# Mutations in a minibinder against UPF0102 protein KDB62_08500

The target is UPF0102 protein KDB62_08500 from a Solirubrobacterales bacterium.

Target sequence: MTDPRRRTGRSAEQICARRLSRRGWQILARNWAIRAGELDLIARAGTTLVIVEVKSTHSGLRLGPTAPALAVGPDKQRRIRRLAAAWLATHGRKLAYRDVRFDVVGIRFDHDGEVASYEHLEDAF

Starting binder: RFRFLFDDESLSPEERQRILWELNLLKVLEGPGDPPPSEEQVKDFLPAVRAIAEELWAEWEASQ

A model of the two together, with the target as the first chain:
């Protein structure tokens, strides 16, 4: 039996990437990782560079919250910002973004592994 | 604040792109409650952007 929780991170990121692409966003990187950590998605929305943190949960497998919290704690925010700076320093010099933004996407999966909710908080932090 | 840099008609497209890139670096490194990027982190930036970073430091220090 496949553990749905092991699947949620990559499946959630893939779902998010597809939905953002359907909105016309250009996906620049998925699961970008260096020694210091990783960023889930890096995308371009028009002239804005968007760093997207993807959160997911399987409420149908546990007694717990039915939707993932969209809050990102201060330490995680700081790590994401430092990783975004590292990406910009090595990949962003050729592109003239007018702004950089941090979004959070929360995806809840039901007990069948289907998407039960999809929430997108723009400019989350 | 740095909107006036985009209104300077003397800037080449390459200069505007570099300024945007440097300003975005300042923004992503400045989190709530964190100090702005240090002088060492911006030492290779264009002088106009380094001046902005110095202004951000002064404002942050005054707010502590």
């Amino acid at each position: 039996m496949t553990d749905p929780r092991r699947r949620t991170g990559r499946s959630a990121e893939q779902i998010c990437a597809r939905r953002l692409s359907r909105r016309g966003w250009q996906i620049l990187a998925r699961n970008w990782a260096i020694r210091a950590g990783e960023l889930d998605l890096i995308a371009r929305a028009g002239t804005t560079l968007v760093i997207v943190e993807v959160k997911s949960t399987h409420s149908g497998l546990r007694l717990g919250p039915t939707a993932p919290a969209l809050a990102v704690g201060p330490d995680k925010q700081r790590r994401i910002r430092r990783l975004a700076a590292a990406w910009l320093a090595t990949h962003g010099r050729k592109l003239a973004y007018r702004d950089v933004r941090f979004d959070v996407v929360g995806i809840r999966f039901d007990h069948d592994g289907e998407v039960a909710s999809y929430e997108h908080l723009e400019d989350a932090f | 604040r740095f909107r006036f840099l985009f209104d300077d008609e003397s800037l080449s497209p390459e200069e505007r792109q570099r300024i945007l890139w440097e300003l975005n670096l300042l923004k992503v490194l400045e989190g709530p409650g964190d100090p702005p990027p240090s002088e060492e982190q911006v030492k290779d930036f264009l002088p106009a952007v380094r001046a902005i970073a110095e202004e951000l430091w002064a404002e942050w220090e005054a707010s502590q």

All structures and effects on binding are computed from a model's assessment of the interface, not measured.

## L to Y at position 29

Q: Binder L29 rests against target A85. Is the tyrosine variant predicted to bind more tightly than the starting design?

A: No, far less tightly. The model cannot place it reliably. An aromatic ring may be too bulky this close to the target helix.

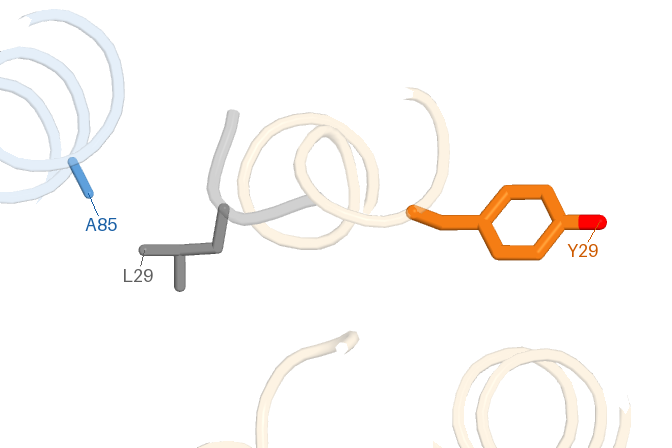
L (gray) to Y (orange) at position 29, overlaid on the earlier pose, with target A85 in blue. Only one of the repeated predictions is pictured each time, with dashes for its possible hydrogen bonds; only those that persist from model to model count as bonds in the text.

## Q to Y at position 17

Q: Binder Q17 hydrogen-bonds to the backbone of target loop residues R93 and K94, and touches K94 and A96. True or false: tyrosine would boost predicted affinity.

A: False; it drops sharply. No dependable pose emerges, perhaps because the ring crowds the loop.

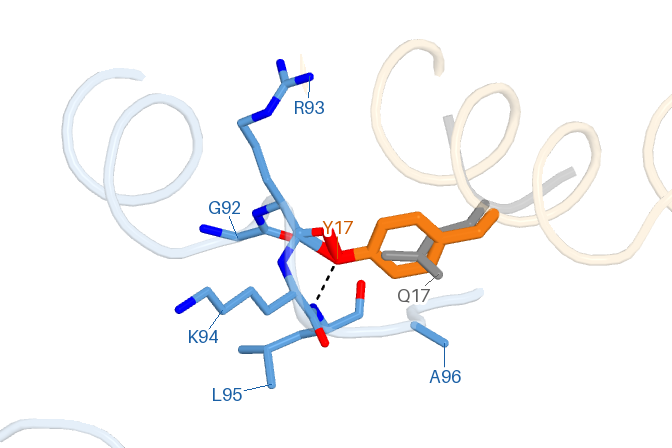
Q to Y at position 17, with target G92 through A96.

## F to V at position 6

Q: F6, in the binder's first helix, only grazes target R98. Does valine improve predicted binding?

A: It appears so, and this variant becomes the current lead. V6 still just brushes R98, while binder L20 gains packing against that arginine, so the benefit may be indirect.

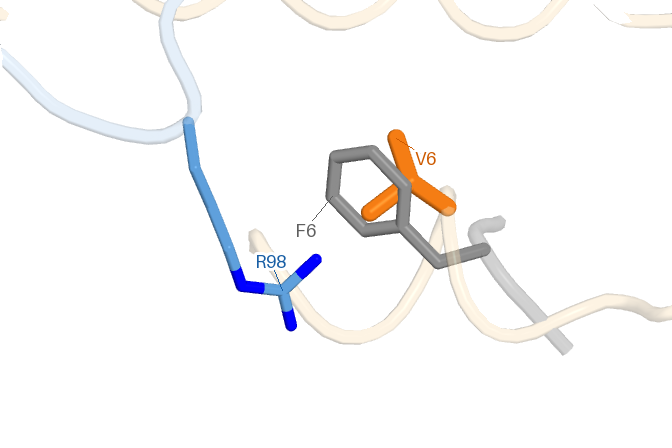
F to V at position 6, with target R98.

## W to R at position 21

Q: Binder W21 hydrogen-bonds to the backbone of target L88 and lies against G92 and R93. Is arginine neutral for predicted binding?

A: No, it is highly detrimental. R21 touches only target R93, bonding to its backbone, and binder V28 loses target A84. Arginine probably cannot replace the broad ring, and brings positive charge to an already basic loop.

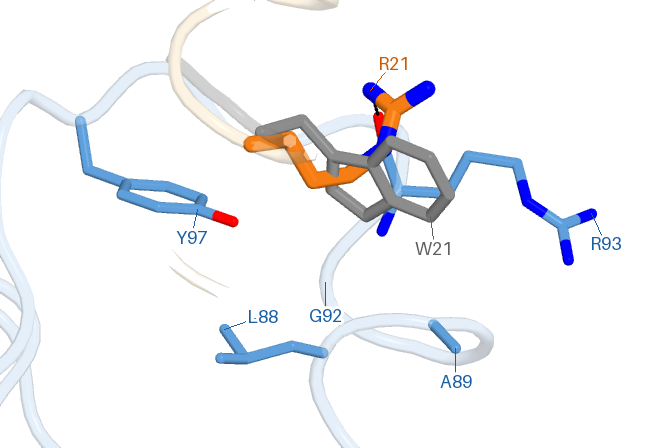
W to R at position 21, with target L88, G92 and R93.

## N to Y at position 24 and D to F at position 34

Q: Binder N24 hydrogen-bonds to the backbone of target Y97 and touches D99 and V100. Binder D34 forms a salt bridge with target R78. Is this variant predicted to bind more tightly than the current lead?

A: No, much less tightly, and its placement is uncertain. Both mutations trade a polar partner for an aromatic ring, and either could be responsible.

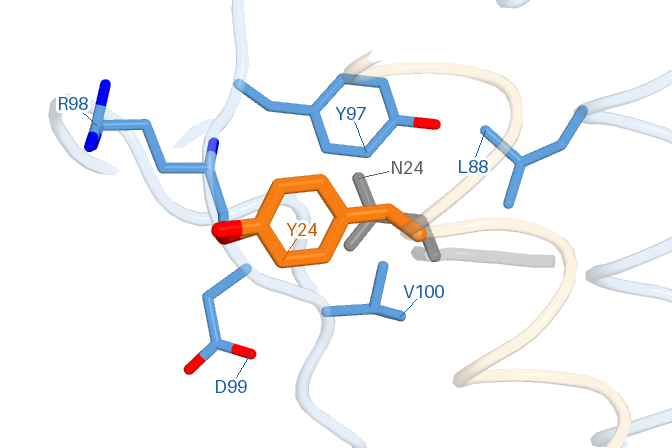
N to Y at position 24, with target Y97, D99 and V100.

## Q to E at position 17 and V to I at position 28

Q: Binder Q17 bonds to the target backbone at R93 and K94, while binder V28 nestles among target A84, A85, L88, V100 and F102. True or false: these mutations would raise predicted affinity.

A: False; it goes down. E17 only skims the target loop. I28 gains packing on target R81 but loses L88, while binder W21 picks up L88 and A89. Isoleucine may overfill the pocket, though the mutations' effects cannot be separated.

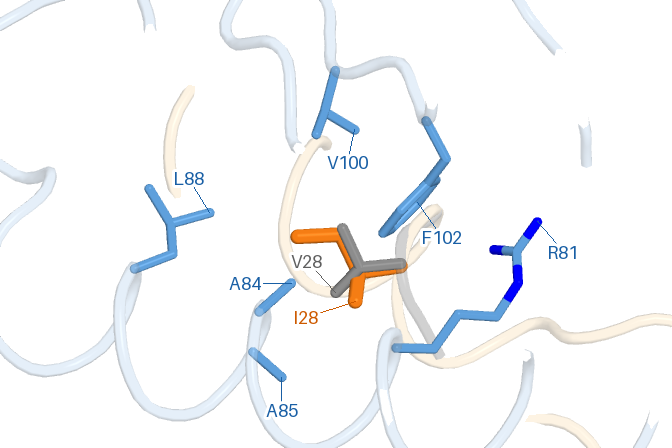
V to I at position 28, with target R81, L88, V100 and F102.

## D to K at position 34

Q: D34, in a binder loop, pairs with target R78. Does lysine improve the binder?

A: It appears not; predicted binding worsens. K34 still touches R78, but the salt bridge is gone, suggesting that negative charge matters here.

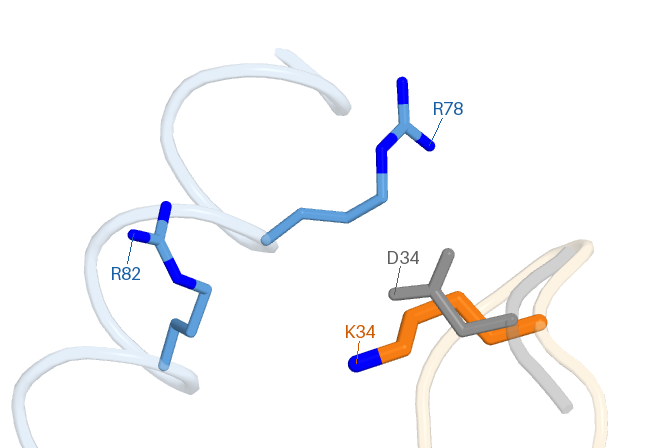
D to K at position 34, with target R78 and R82.

## L to V at position 25 and K to Q at position 27

Q: Binder L25 touches target A85 and L88. Binder K27 forms a salt bridge with target D99 and hydrogen-bonds to the V100 backbone, while its own backbone bonds to target R81. Are these mutations neutral for predicted binding?

A: No, they are very damaging. V25 keeps only L88, and Q27 loses all three polar links. Those links are the likelier cause, although neither mutation is tested alone.

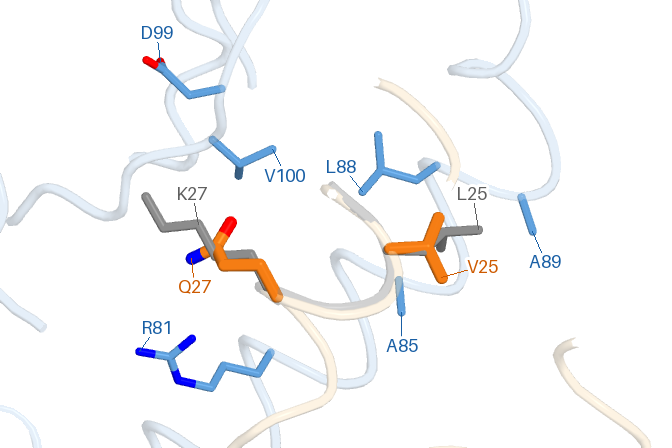
L to V at position 25 and K to Q at position 27, with target R81, L88, D99 and V100.

## Q to D at position 17

Q: Binder Q17 bonds to the target loop's backbone and touches A96. Is the aspartate variant expected to bind more tightly than the current lead?

A: No, about as tightly. D17 keeps the A96 contact without the hydrogen bonds, so those bonds seem dispensable.

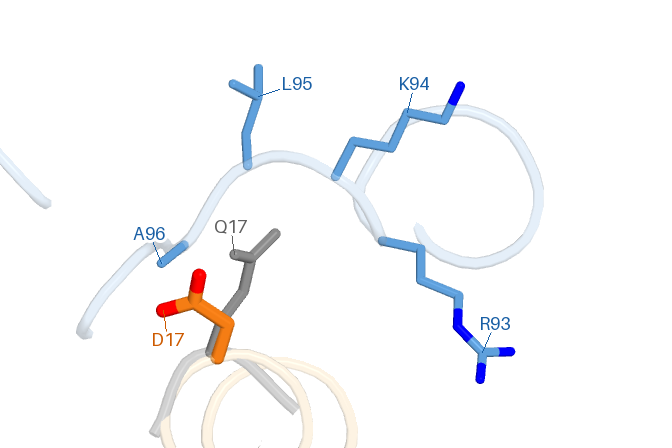
Q to D at position 17, with target R93 through A96.

## L to S at position 46

Q: Binder loop residue L46 has no lasting contact with the target. True or false: serine would boost predicted affinity.

A: False; it stays roughly level. S46 also lies off the interface, which probably explains the tolerance.

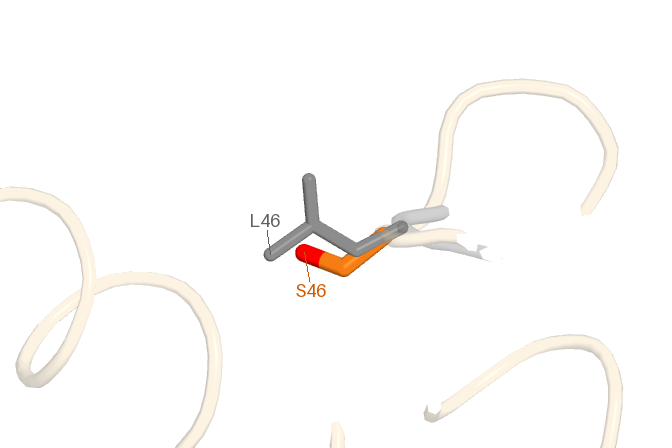
L to S at position 46, with no target residue near enough to show.

## R to W at position 3 and G to I at position 31

Q: Binder R3 bonds to the backbone of target R98 and pairs with D99. Binder G31 hardly reaches target R81. Do these mutations improve predicted binding?

A: It appears so, and both enter the current lead. W3 merely grazes R98, but I31 lies against target R78 and R81. Binder W21 gains target A89, while binder L20 loses its R98 packing and binder E30 its backbone bond to R81. Packing along the arginines' hydrocarbon stems may outweigh the losses.

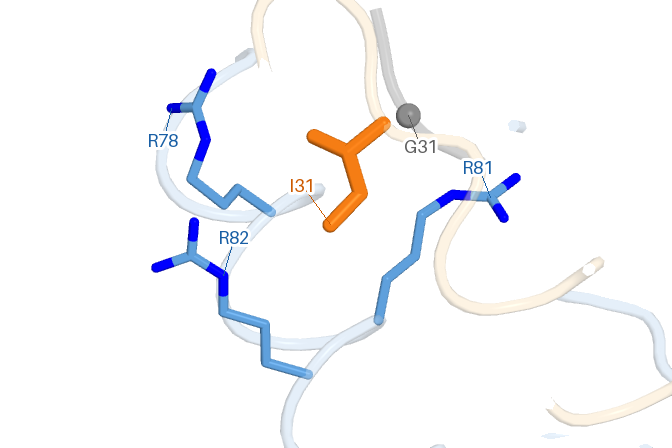
G to I at position 31, with target R78, R81 and R82.

## L to I at position 25

Q: Binder L25 sits against target A85 and L88. Is isoleucine neutral for predicted binding?

A: No, it is beneficial, and is carried forward. I25 touches only L88, binder R18 nears the like-charged target R93, and binder Q17 loses packing on target K94. These contacts do not explain the gain.

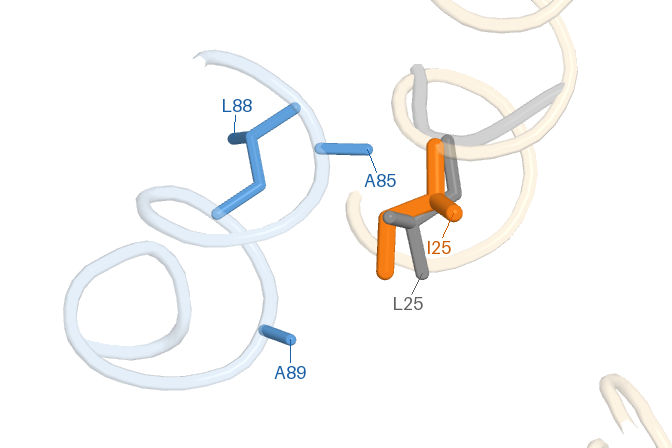
L to I at position 25, with target A85, L88 and A89.

## W to R at position 3 and E to N at position 30

Q: Binder W3 and E30 lightly brush target R98 and R81, respectively. Is this variant predicted to bind more tightly than the current lead?

A: No, about equally, so the lead stands. R3 regains its links to target R98 and D99, N30 still only brushes R81, and binder K27 adds packing on target V100. This hints that I31 drove the earlier paired gain, though the mutation at 30 clouds the comparison.

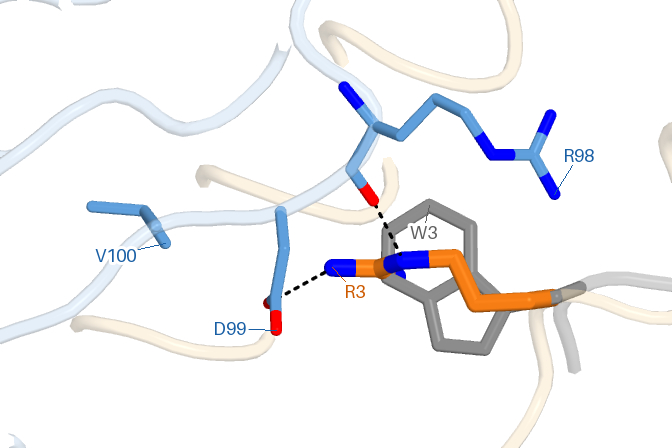
W to R at position 3, with target R98, D99 and V100.

## D to E at position 34

Q: Binder D34 now forms salt bridges with target R78 and R82. True or false: glutamate would increase predicted affinity.

A: False; it holds about steady. E34 keeps both bridges, so charge seems to matter more than length.

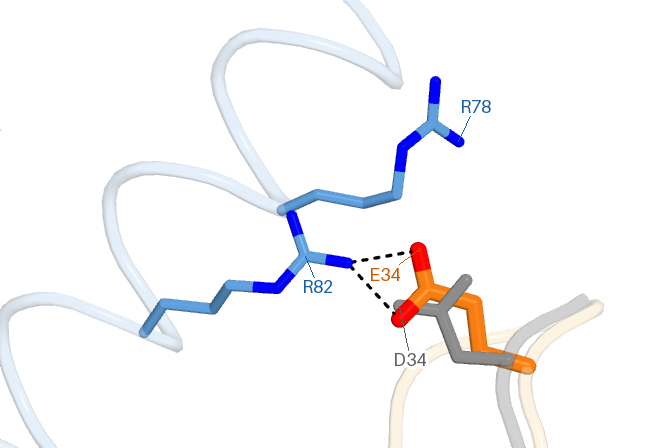
D to E at position 34, with target R78 and R82.

## N to V at position 24 and K to W at position 27

Q: Binder N24 bonds to target Y97, and binder K27 to target R81, D99 and V100. Do these mutations improve the binder?

A: It appears not; predicted binding worsens greatly, with no trustworthy pose. Hydrophobic replacements probably cannot sustain this polar network, though each one's share is unknown.

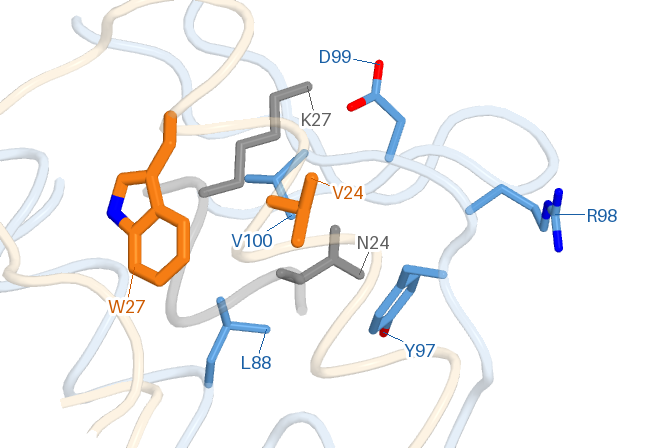
N to V at position 24 and K to W at position 27, overlaid on the earlier pose, with target Y97, D99 and V100.

## V to L at position 28

Q: Binder V28 fills the hydrophobic pocket between the target's helix and strand, and its backbone bonds to target R81. Is leucine neutral for predicted binding?

A: No, it is detrimental. L28 loses target L88 and the R81 bond. Binder W21 loses target G92, and binder K27 its bond to target V100, though binder Q17 regains target K94. The larger side chain may nudge the binder helix out of place.

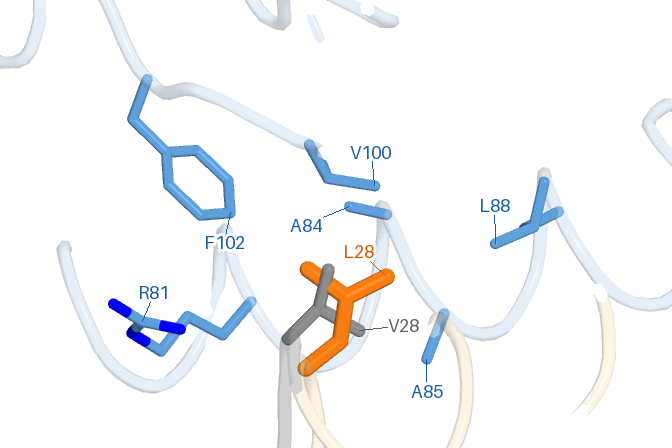
V to L at position 28, with target R81, A84, A85, L88, V100 and F102.

## What this target wants from a binder

The best design combines F to V at position 6, R to W at position 3, G to I at position 31 and L to I at position 25. Its interface is confidently modelled, and its predicted binding is far better than the start's.

Final binder: RFWFLVDDESLSPEERQRILWELNILKVLEIPGDPPPSEEQVKDFLPAVRAIAEELWAEWEASQ

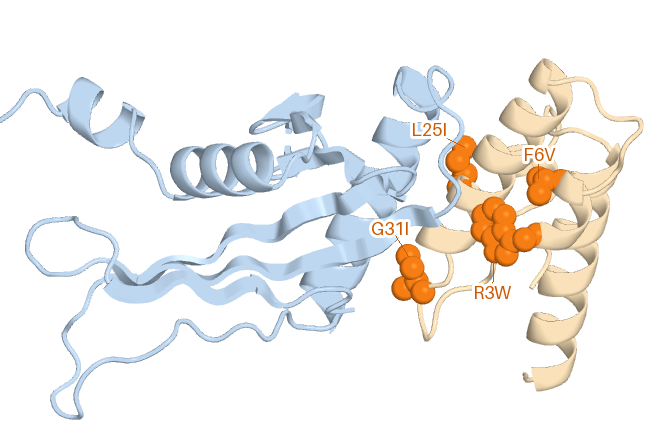
The final complex, with the target pale blue, the binder pale orange and mutated side chains as orange spheres.

The predictions favor an interface carried by the binder's second helix: tryptophan at 21, isoleucine at 25, a compact valine at 28 and leucine at 29 for packing. Paired mutations suggest keeping N24 and K27 for polar links to the target's Y97 to V100 stretch. In the following binder loop, an acidic residue at 34 and probably a hydrophobic one at 31 suit the target's arginines. At the interface's edge, valine is preferred to phenylalanine at 6.

The predictions disfavor tyrosine at 17 or 29, arginine at 21, larger side chains at 28 and positive charge at 34.